The target is a YgiT-type zinc finger domain protein from the Terrabacteria group.

Target sequence: MFRCQKCKKWLKNITTETDVVYDGTIYHATNVPAKICPECGKITIYEIIQERIVQYATQRNVKNIDYAECENEEASASQLIL

Starting antibody Fv, with heavy (H:) and light (L:) chains each numbered sequentially: VH: QVQLQESGAEVMKPGASVKISCKATGYTFKNIHIEWVKQRPGHGLEWIGEITIGYGIAYYNEKFKGKATFTADTSSNTAYMQLSSLTSEDSAVYYCARGGTASDYWGQGTTLTVSS VL: DIELTQSPATLSVTPGDSVSLSCRASQSVSSYLHWYQQKSHESPRLLIKYAKYLESGIPSRFSGSGSGTDFTLSINSVETEDFGMYFCQQNDDKPRTFGGGTKLEIK

The predicted pose of the binder on its target:
């Protein structure tokens, strides 16, 4: 659990949408996990999540993804590997 | 297609409060980021802040804290902005826009006139 | 707050001319700079996002360039429907801020 650096309130988990610019391309993602400060409303998307947006989009050769669906697909694929 | 519909023009007296609505339709994402922008002649565009309708959590430009209050009704995908203690400086056109990324959809604007 | 300075304040041109509009940021905004058009009595319309990417439905005569602090919107062969106000906006840091605008008017 992390706190807002300004307000010291516990951050709340949300989903949001975002763009990530990588290597000259804009990738758009929906249902992206993020943190929001309930006091000041600041939204933070961790760098690892931004990196995964690019990874998921490039693996699928698309510029628009639903992040939650990509996570579900990856989890299902891992369960089938033996 | 996303559409943002604002409430109609308002004429108010100094000291009053007003509530402007912004109803979103045609949006397929569950949660909508709505931002609010003030435009006065000769002063350009000022970003007031934003709210995520599904979570009801707001981020305010410090300049507008105490002046503007954002609320949302998730069942109707409607955001509201209340402006309190109105003065002539609050006379402006107020836009809502889809936020979170570049502002690709805008409401038609709500003209507020504050006069004695 | 990140200040955006647009120049010139007014451009007077004849249809068919090519123009460039400048937006300068008080600190780097990376590529998080967007351009909007606003015609009289209308809401702003997004033209260019992330400095150089044309929004869907915007004519190809519009283009954008730049990164960091210096950005340019170019219009190749201005058409009569292009007259109006042009604003830049940054969303690298909050509060989001707008430039003061450039008025594109008929000569």
């Amino acid at each position: 659990m992390f706190r807002c650096q300004k307000c010291k309130k516990w951050l709340k988990n949300i989903t949001t949408e975002t763009d990530v610019v990588y290597d000259g391309t804009i990738y758009h993602a929906t249902n992206v996990p993020a943190k929001i400060c309930p006091e000041c409303g600041k939204i933070t998307i961790y760098e690892i999540i931004q990196e995964r947006i690019v990874q998921y989009a490039t693996q699928r050769n698309v510029k628009n993804i639903d992040y939650a669906e990509c996570e579900n697909e990856e989890a299902s694929a891992s369960q089938l590997i033996l | 297609q996303v559409q943002l519909q604002e409430s109609g023009a308002e004429v108010m007296k100094p000291g009053a409060s007003v509530k402007i609505s912004c109803k979103a339709t045609g949006y397929t994402f569950k949660n909508i980021h709505i931002e609010w922008v003030k435009q006065r002649p000769g002063h350009g565009l000022e970003w007031i802040g934003e709210i995520t309708i599904g979570y009801g959590i707001a981020y305010y430009n410090e300049k507008f804290k105490g002046k503007a209050t954002f609320t949302a009704d998730t069942s109707s995908n409607t955001a509201y902005m209340q402006l309190s203690s109105l003065t002539s400086e609050d006379s402006a056109v107020y836009y809502c826009a889809r936020g979170g990324t570049a502002s690709d959809y805008w409401g038609q604007g709500t003209t507020l006139t504050v006069s004695s | 707050d990140i200040e955006l300075t647009q120049s010139p304040a007014t451009l007077s041109v004849t249809p068919g001319d090519s123009v460039s509009l400048s937006c300068r940021a008080s600190q780097s905004v990376s590529s998080y700079l967007h351009w909007y058009q606003q015609k009289s009595h209308e809401s702003p319309r997004l033209l260019i996002k992330y400095a150089k990417y044309l929004e869907s439905g915007i004519p190809s005569r519009f283009s954008g360039s730049g990164s960091g602090t210096d950005f340019t919107l170019s219009i190749n062969s201005v058409e009569t429907e292009d007259f109006g106000m042009y604003f830049c906006q940054q969303n690298d840091d909050k509060p989001r801020t707008f430039g003061g605008g450039t008025k594109l008017e008929i000569k």

Every structure and every effect on binding described here is predicted by computation, not measured.

The first variant is H:F29Y, in CDR-H1, where the phenylalanine rests against target Thr30. The modelled interaction gets stronger, and this variant becomes the reference, the design on which further substitutions are made and judged. The tyrosine keeps Thr30 and also reaches target Glu17, probably because its hydroxyl extends the ring toward a polar neighbor.

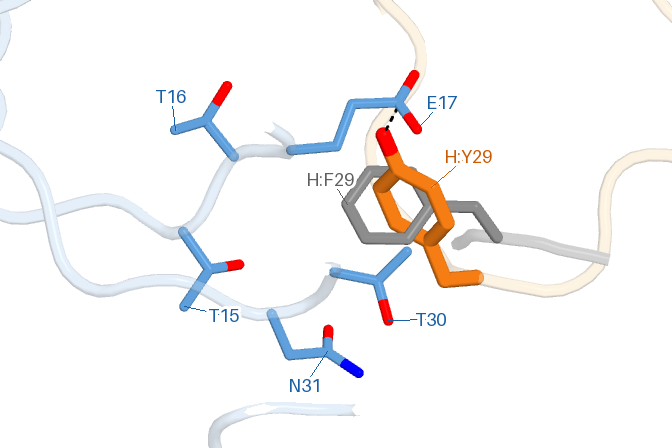
H:F29Y near target Glu17 and Thr30, with the old side chain gray, the new one orange and target residues blue. These views use one predicted model apiece and draw its polar contacts as dashes; the text follows the consensus of the predictions, so the two can differ.

H:I53L changes a CDR-H2 isoleucine that has no lasting contact with the target. The calculation favors it, and it joins the reference. Leucine makes no steady contact either, but H:Arg98 gains a salt bridge to target Glu17, while H:Tyr27 loses its hydrogen bond there and L:Tyr50 leaves target Val21. The benefit seems indirect, perhaps through a shift in the loops.

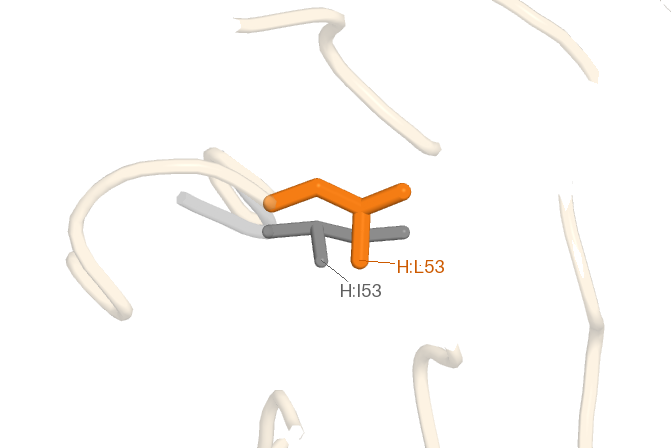
H:I53L, with no target residue near enough to show.

In CDR-L2, L:Y50W replaces a tyrosine that hydrogen-bonds to target Asp19 and lies against both it and Ile26. The modelled interaction weakens. Tryptophan keeps these contacts, and L:Lys49 gains a salt bridge to Asp19, although H:Thr101 loses touch with that residue. The larger ring may disturb its neighbors, but the contacts offer no clear explanation.

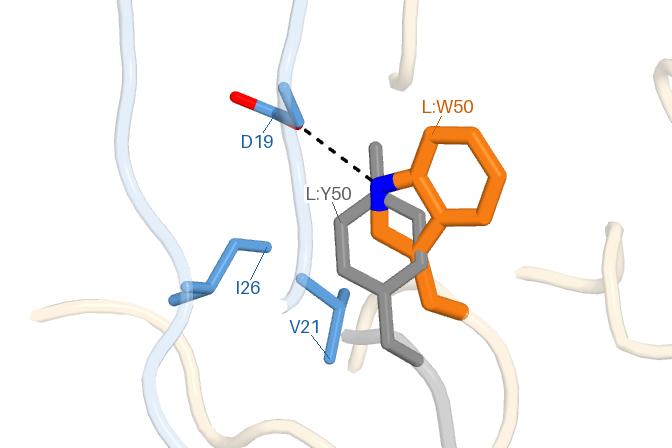
L:Y50W beside target Asp19, Val21 and Ile26.

L:K52T removes a lysine in the same loop that does not engage the target. Predicted binding is essentially unchanged, so the reference keeps lysine. Threonine also stays clear of the target, which likely explains the indifference.

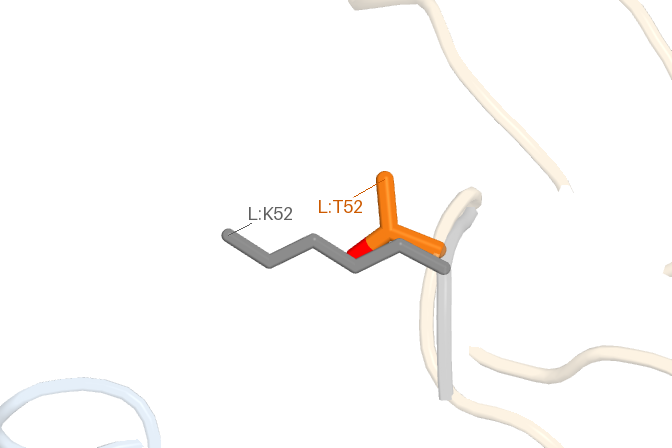
L:K52T, with no target residue in drawing range.

H:Y59R puts arginine in place of a CDR-H2 tyrosine that sits against target Cys40 and Gly41. This variant is disfavored by the calculation. Arginine hydrogen-bonds to the Cys40 backbone and touches target Lys42, while H:Tyr55 loses a hydrogen bond to target Thr15. A flat ring may fit this surface better than a flexible, positive side chain next to a lysine.

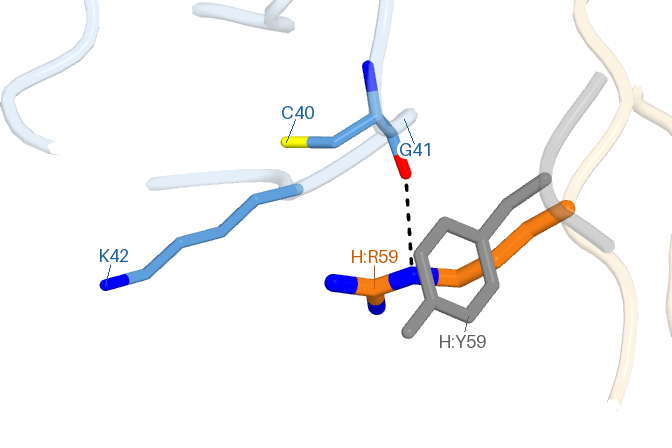
H:Y59R with target Cys40, Gly41 and Lys42.

L:Y50F takes the hydroxyl off the tyrosine that bonds to target Asp19 and leans on Ile26. The result is a weaker modelled interaction. Phenylalanine covers target Asp19, Val21 and Ile26 but cannot form the hydrogen bond, and the extra packing apparently does not make up for it.

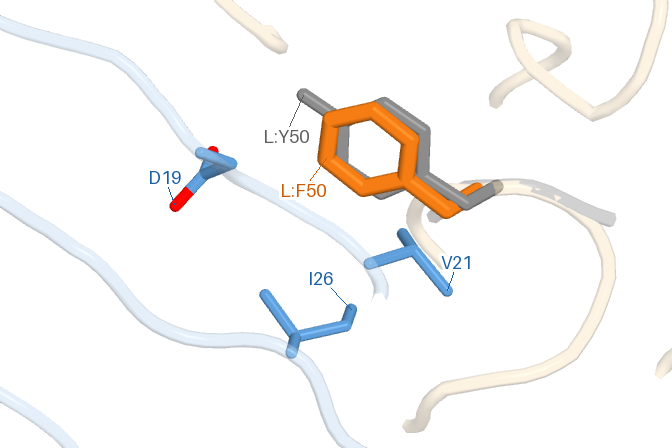
L:Y50F against target Asp19, Val21 and Ile26.

L:Y53L alters another CDR-L2 tyrosine, which lies over target Gly24 and Ile26. The calculation disfavors the change. Leucine retains only Ile26, and the salt bridge from H:Arg98 to target Glu17 disappears. Glycine leaves its backbone exposed, and a ring probably covers that better than a short, branched side chain.

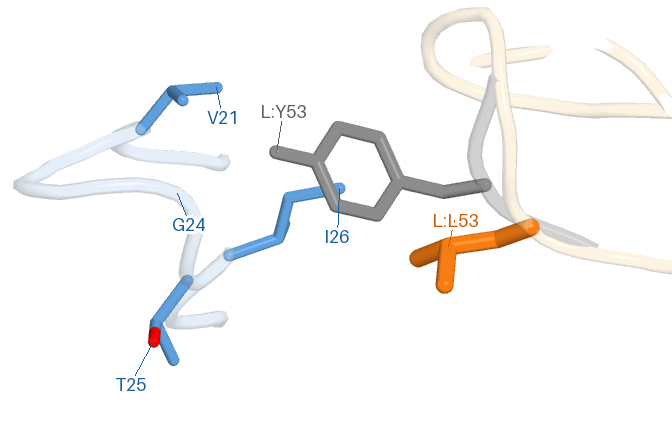
L:Y53L near target Gly24 and Ile26.

L:Y53F exchanges that same tyrosine over target Gly24 and Ile26 for phenylalanine. The modelled interaction holds about level, and the reference stands. The ring keeps both contacts and adds target Val21 and Thr25. Elsewhere, H:Asn31 gains a hydrogen bond to target Thr15 as H:Tyr55 loses one, and the H:Arg98 salt bridge is lost. The hydroxyl appears dispensable here.

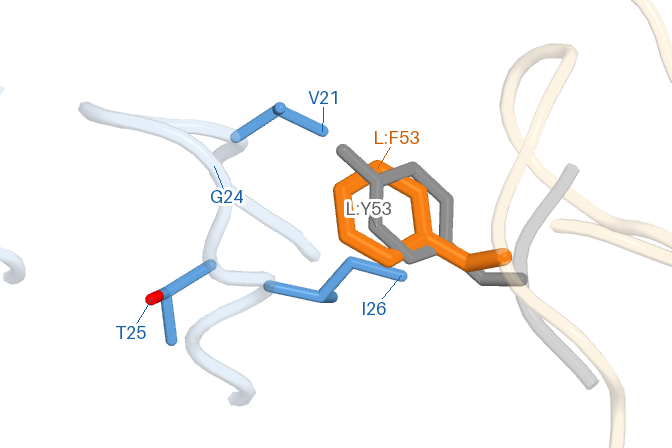
L:Y53F with target Val21, Gly24, Thr25 and Ile26.

H:Y59L + H:T101I + L:Y50L changes three loops together. In the reference, H:Tyr59 touches target Cys40 and Gly41, H:Thr101 in CDR-H3 touches target Thr18 and Asp19, and L:Tyr50 engages target Asp19 and Ile26. The calculation shows no real preference, and none of the three is kept. H:Leu59 retains Cys40 and H:Ile101 retains Asp19, while L:Leu50 only grazes target Val21 and Ile26. A new salt bridge from L:Lys49 to Asp19 and contact between H:Ile57 and target Lys12 may offset the losses, but the individual effects cannot be separated.

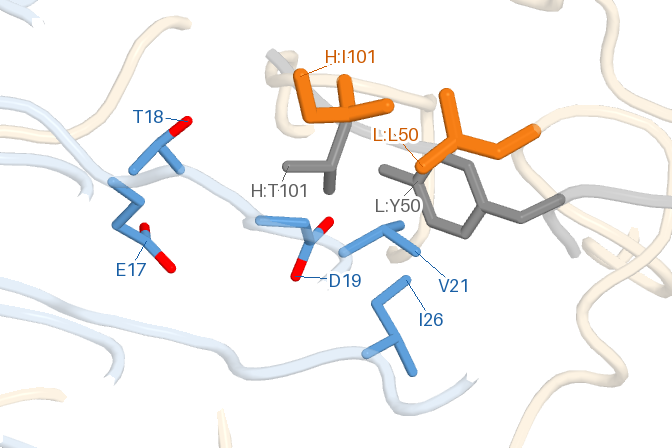
H:T101I and L:Y50L near target Thr18, Asp19, Val21 and Ile26.

H:Y55F concerns a CDR-H2 tyrosine that rests on target Ile14 and hydrogen-bonds to the backbone and side chain of target Thr15. The modelled interaction gets weaker. Phenylalanine preserves only the Ile14 contact, suggesting that the hydroxyl helps anchor the loop to this target strand.

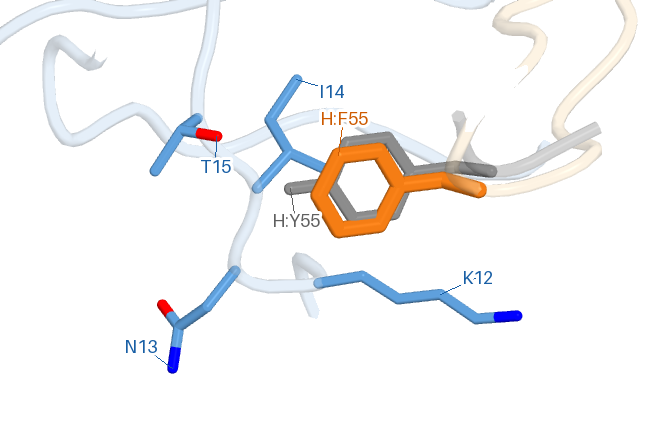
H:Y55F beside target Ile14 and Thr15.

H:H33S shortens a CDR-H1 histidine that hydrogen-bonds to target Thr16. The calculation favors the reference over this variant. Serine makes no stable contact, and H:Arg98 loses its salt bridge to target Glu17. Serine is probably too small to reach the target from here.

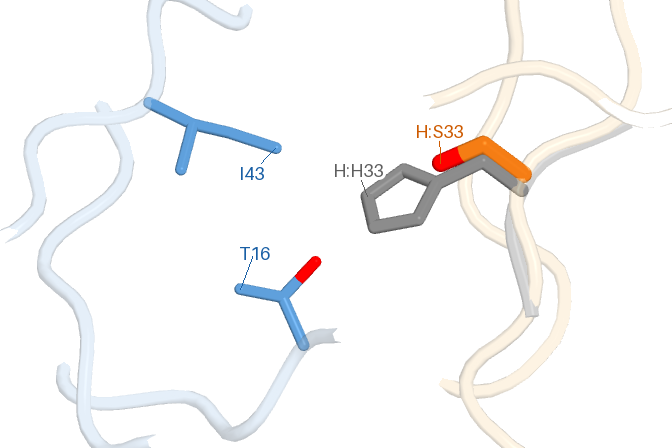
H:H33S with target Thr16 and Ile43.

H:Y59D introduces an acid where tyrosine meets target Cys40 and Gly41. The modelled interaction becomes much weaker. Aspartate touches only Cys40. Leucine did likewise in a combination that held level, so the large penalty may reflect the cost of partly burying a negative charge without a partner.

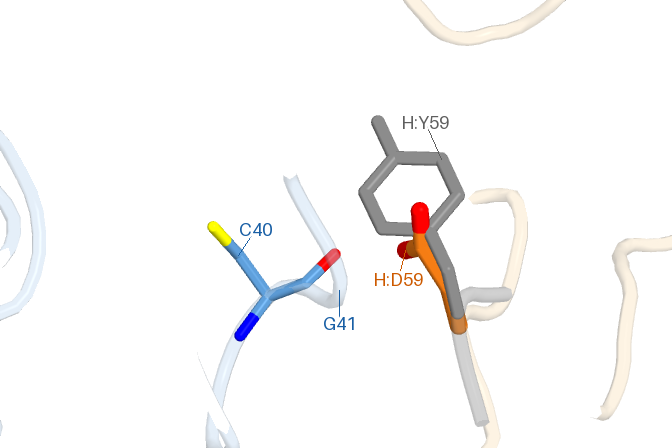
H:Y59D next to target Cys40 and Gly41.

With H:Y55I, an aliphatic side chain replaces the tyrosine that contacts target Ile14 and bonds to Thr15. The substitution is disfavored in the calculation. Isoleucine lies against target Lys12 and Ile14, and new packing appears elsewhere, but H:Thr101 leaves target Asp19. As with phenylalanine, the Thr15 hydrogen bonds are gone, which is the likely common cause.

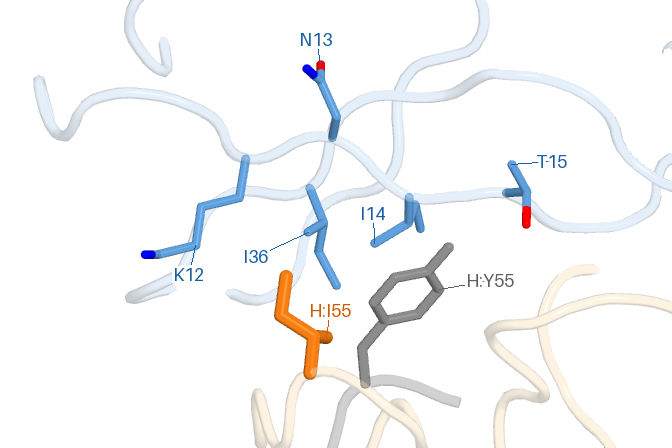
H:Y55I near target Lys12, Ile14 and Thr15.

H:T101R places a positive charge where threonine nestles against target Thr18 and Asp19. Predicted binding weakens. Arginine merely brushes Asp19 and forms no salt bridge, while the H:Arg98 bridge to target Glu17 and a bond from H:Tyr55 to target Thr15 are lost. The side chain may be too long to use the nearby opposite charge.

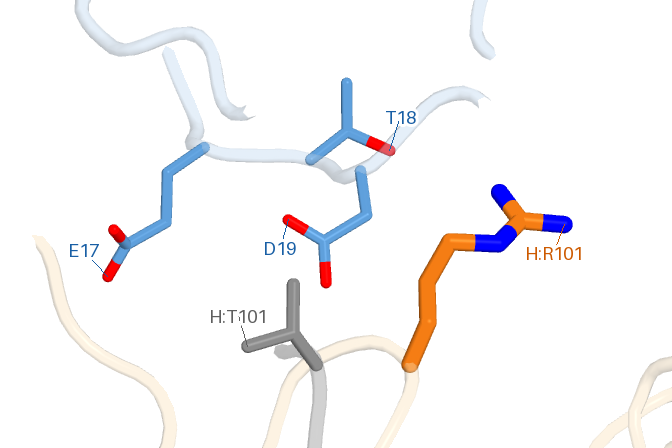
H:T101R with target Glu17, Thr18 and Asp19.

H:H33I + L:Y32D + L:N91D replaces the histidine bonded to target Thr16, along with CDR-L1 and CDR-L3 residues that have no regular target contact. The modelled interaction strengthens, and all three enter the reference. H:Ile33 lightly touches target Thr16 and Ile43, and neither aspartate makes a steady contact. Elsewhere, H:Tyr59 reaches target Lys42 and L:Tyr50 regains target Val21, though H:Lys65 comes near the like-charged target Lys6. The interface may have settled differently, but no single substitution can take the credit.

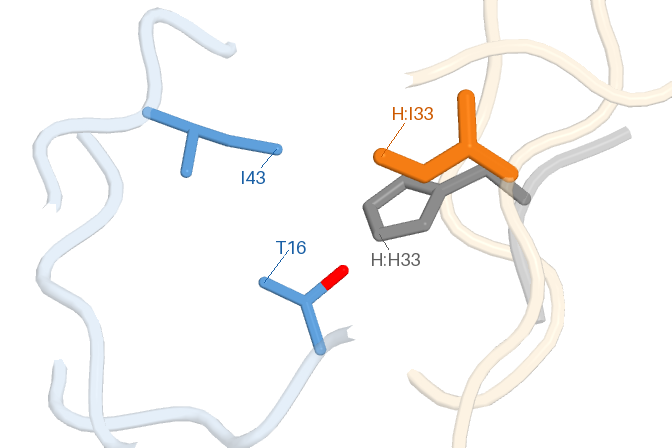
H:H33I beside target Thr16 and Ile43.

L:Y53W enlarges the tyrosine that now covers target Val21, Gly24 and Ile26. The calculation disfavors it. Tryptophan keeps Gly24 and Ile26 but loses Val21, suggesting that a single six-membered ring fits this patch better.

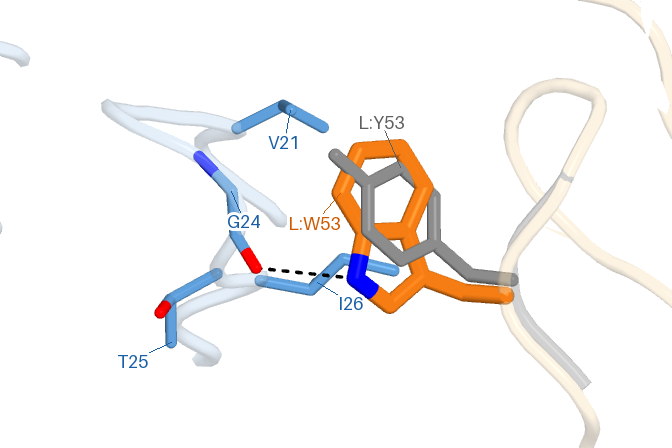
L:Y53W near target Val21, Gly24 and Ile26.

The best design overall carries H:F29Y + H:I53L + H:H33I + L:Y32D + L:N91D. The calculation strongly favors it over the start, and its interface is predicted with confidence.

Final design: VH: QVQLQESGAEVMKPGASVKISCKATGYTYKNIIIEWVKQRPGHGLEWIGEITLGYGIAYYNEKFKGKATFTADTSSNTAYMQLSSLTSEDSAVYYCARGGTASDYWGQGTTLTVSS VL: DIELTQSPATLSVTPGDSVSLSCRASQSVSSDLHWYQQKSHESPRLLIKYAKYLESGIPSRFSGSGSGTDFTLSINSVETEDFGMYFCQQDDDKPRTFGGGTKLEIK

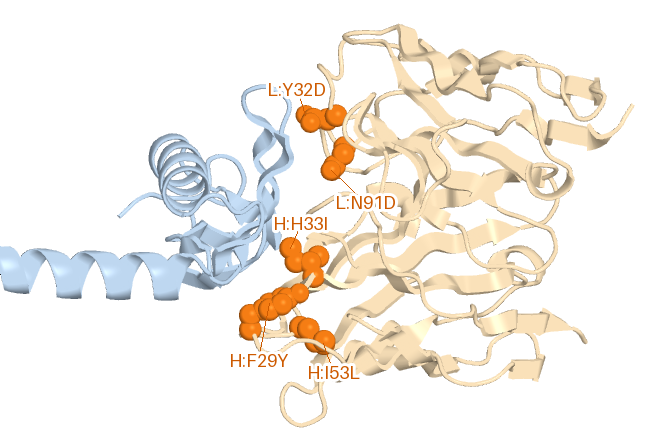
The whole final complex, with the target pale blue, the binder pale orange and side chains that differ from the start as orange spheres.

Against this target, the predictions favor an interface built largely on tyrosines. H:Tyr55 and L:Tyr50 each appear to need the hydroxyl as well as the ring, for bonds to target Thr15 and Asp19 respectively. H:Tyr29 rests on target Thr30 and, in the final model, hydrogen-bonds to target Glu17. H:Tyr59 covers target Cys40 through Lys42, while L:53 accepts tyrosine or phenylalanine over target Val21, Gly24 and Ile26.

Around these rings, the favored design keeps a compact H:Thr101 against target Thr18 and Asp19. It also pairs H:Arg98 with target Glu17, H:Asn31 with target Thr16, and H:Ile57 with target Ile36 and Pro38, though these three binder positions are untested. Residues with little direct contact count too: H:Leu53 is favored on its own, and H:Ile33, L:Asp32 and L:Asp91 as a set.

The predictions argue against tryptophan at L:50 or L:53, phenylalanine at L:50, leucine at L:53, a nonpolar residue at H:55, serine at H:33, arginine at H:101, and arginine or especially aspartate at H:59.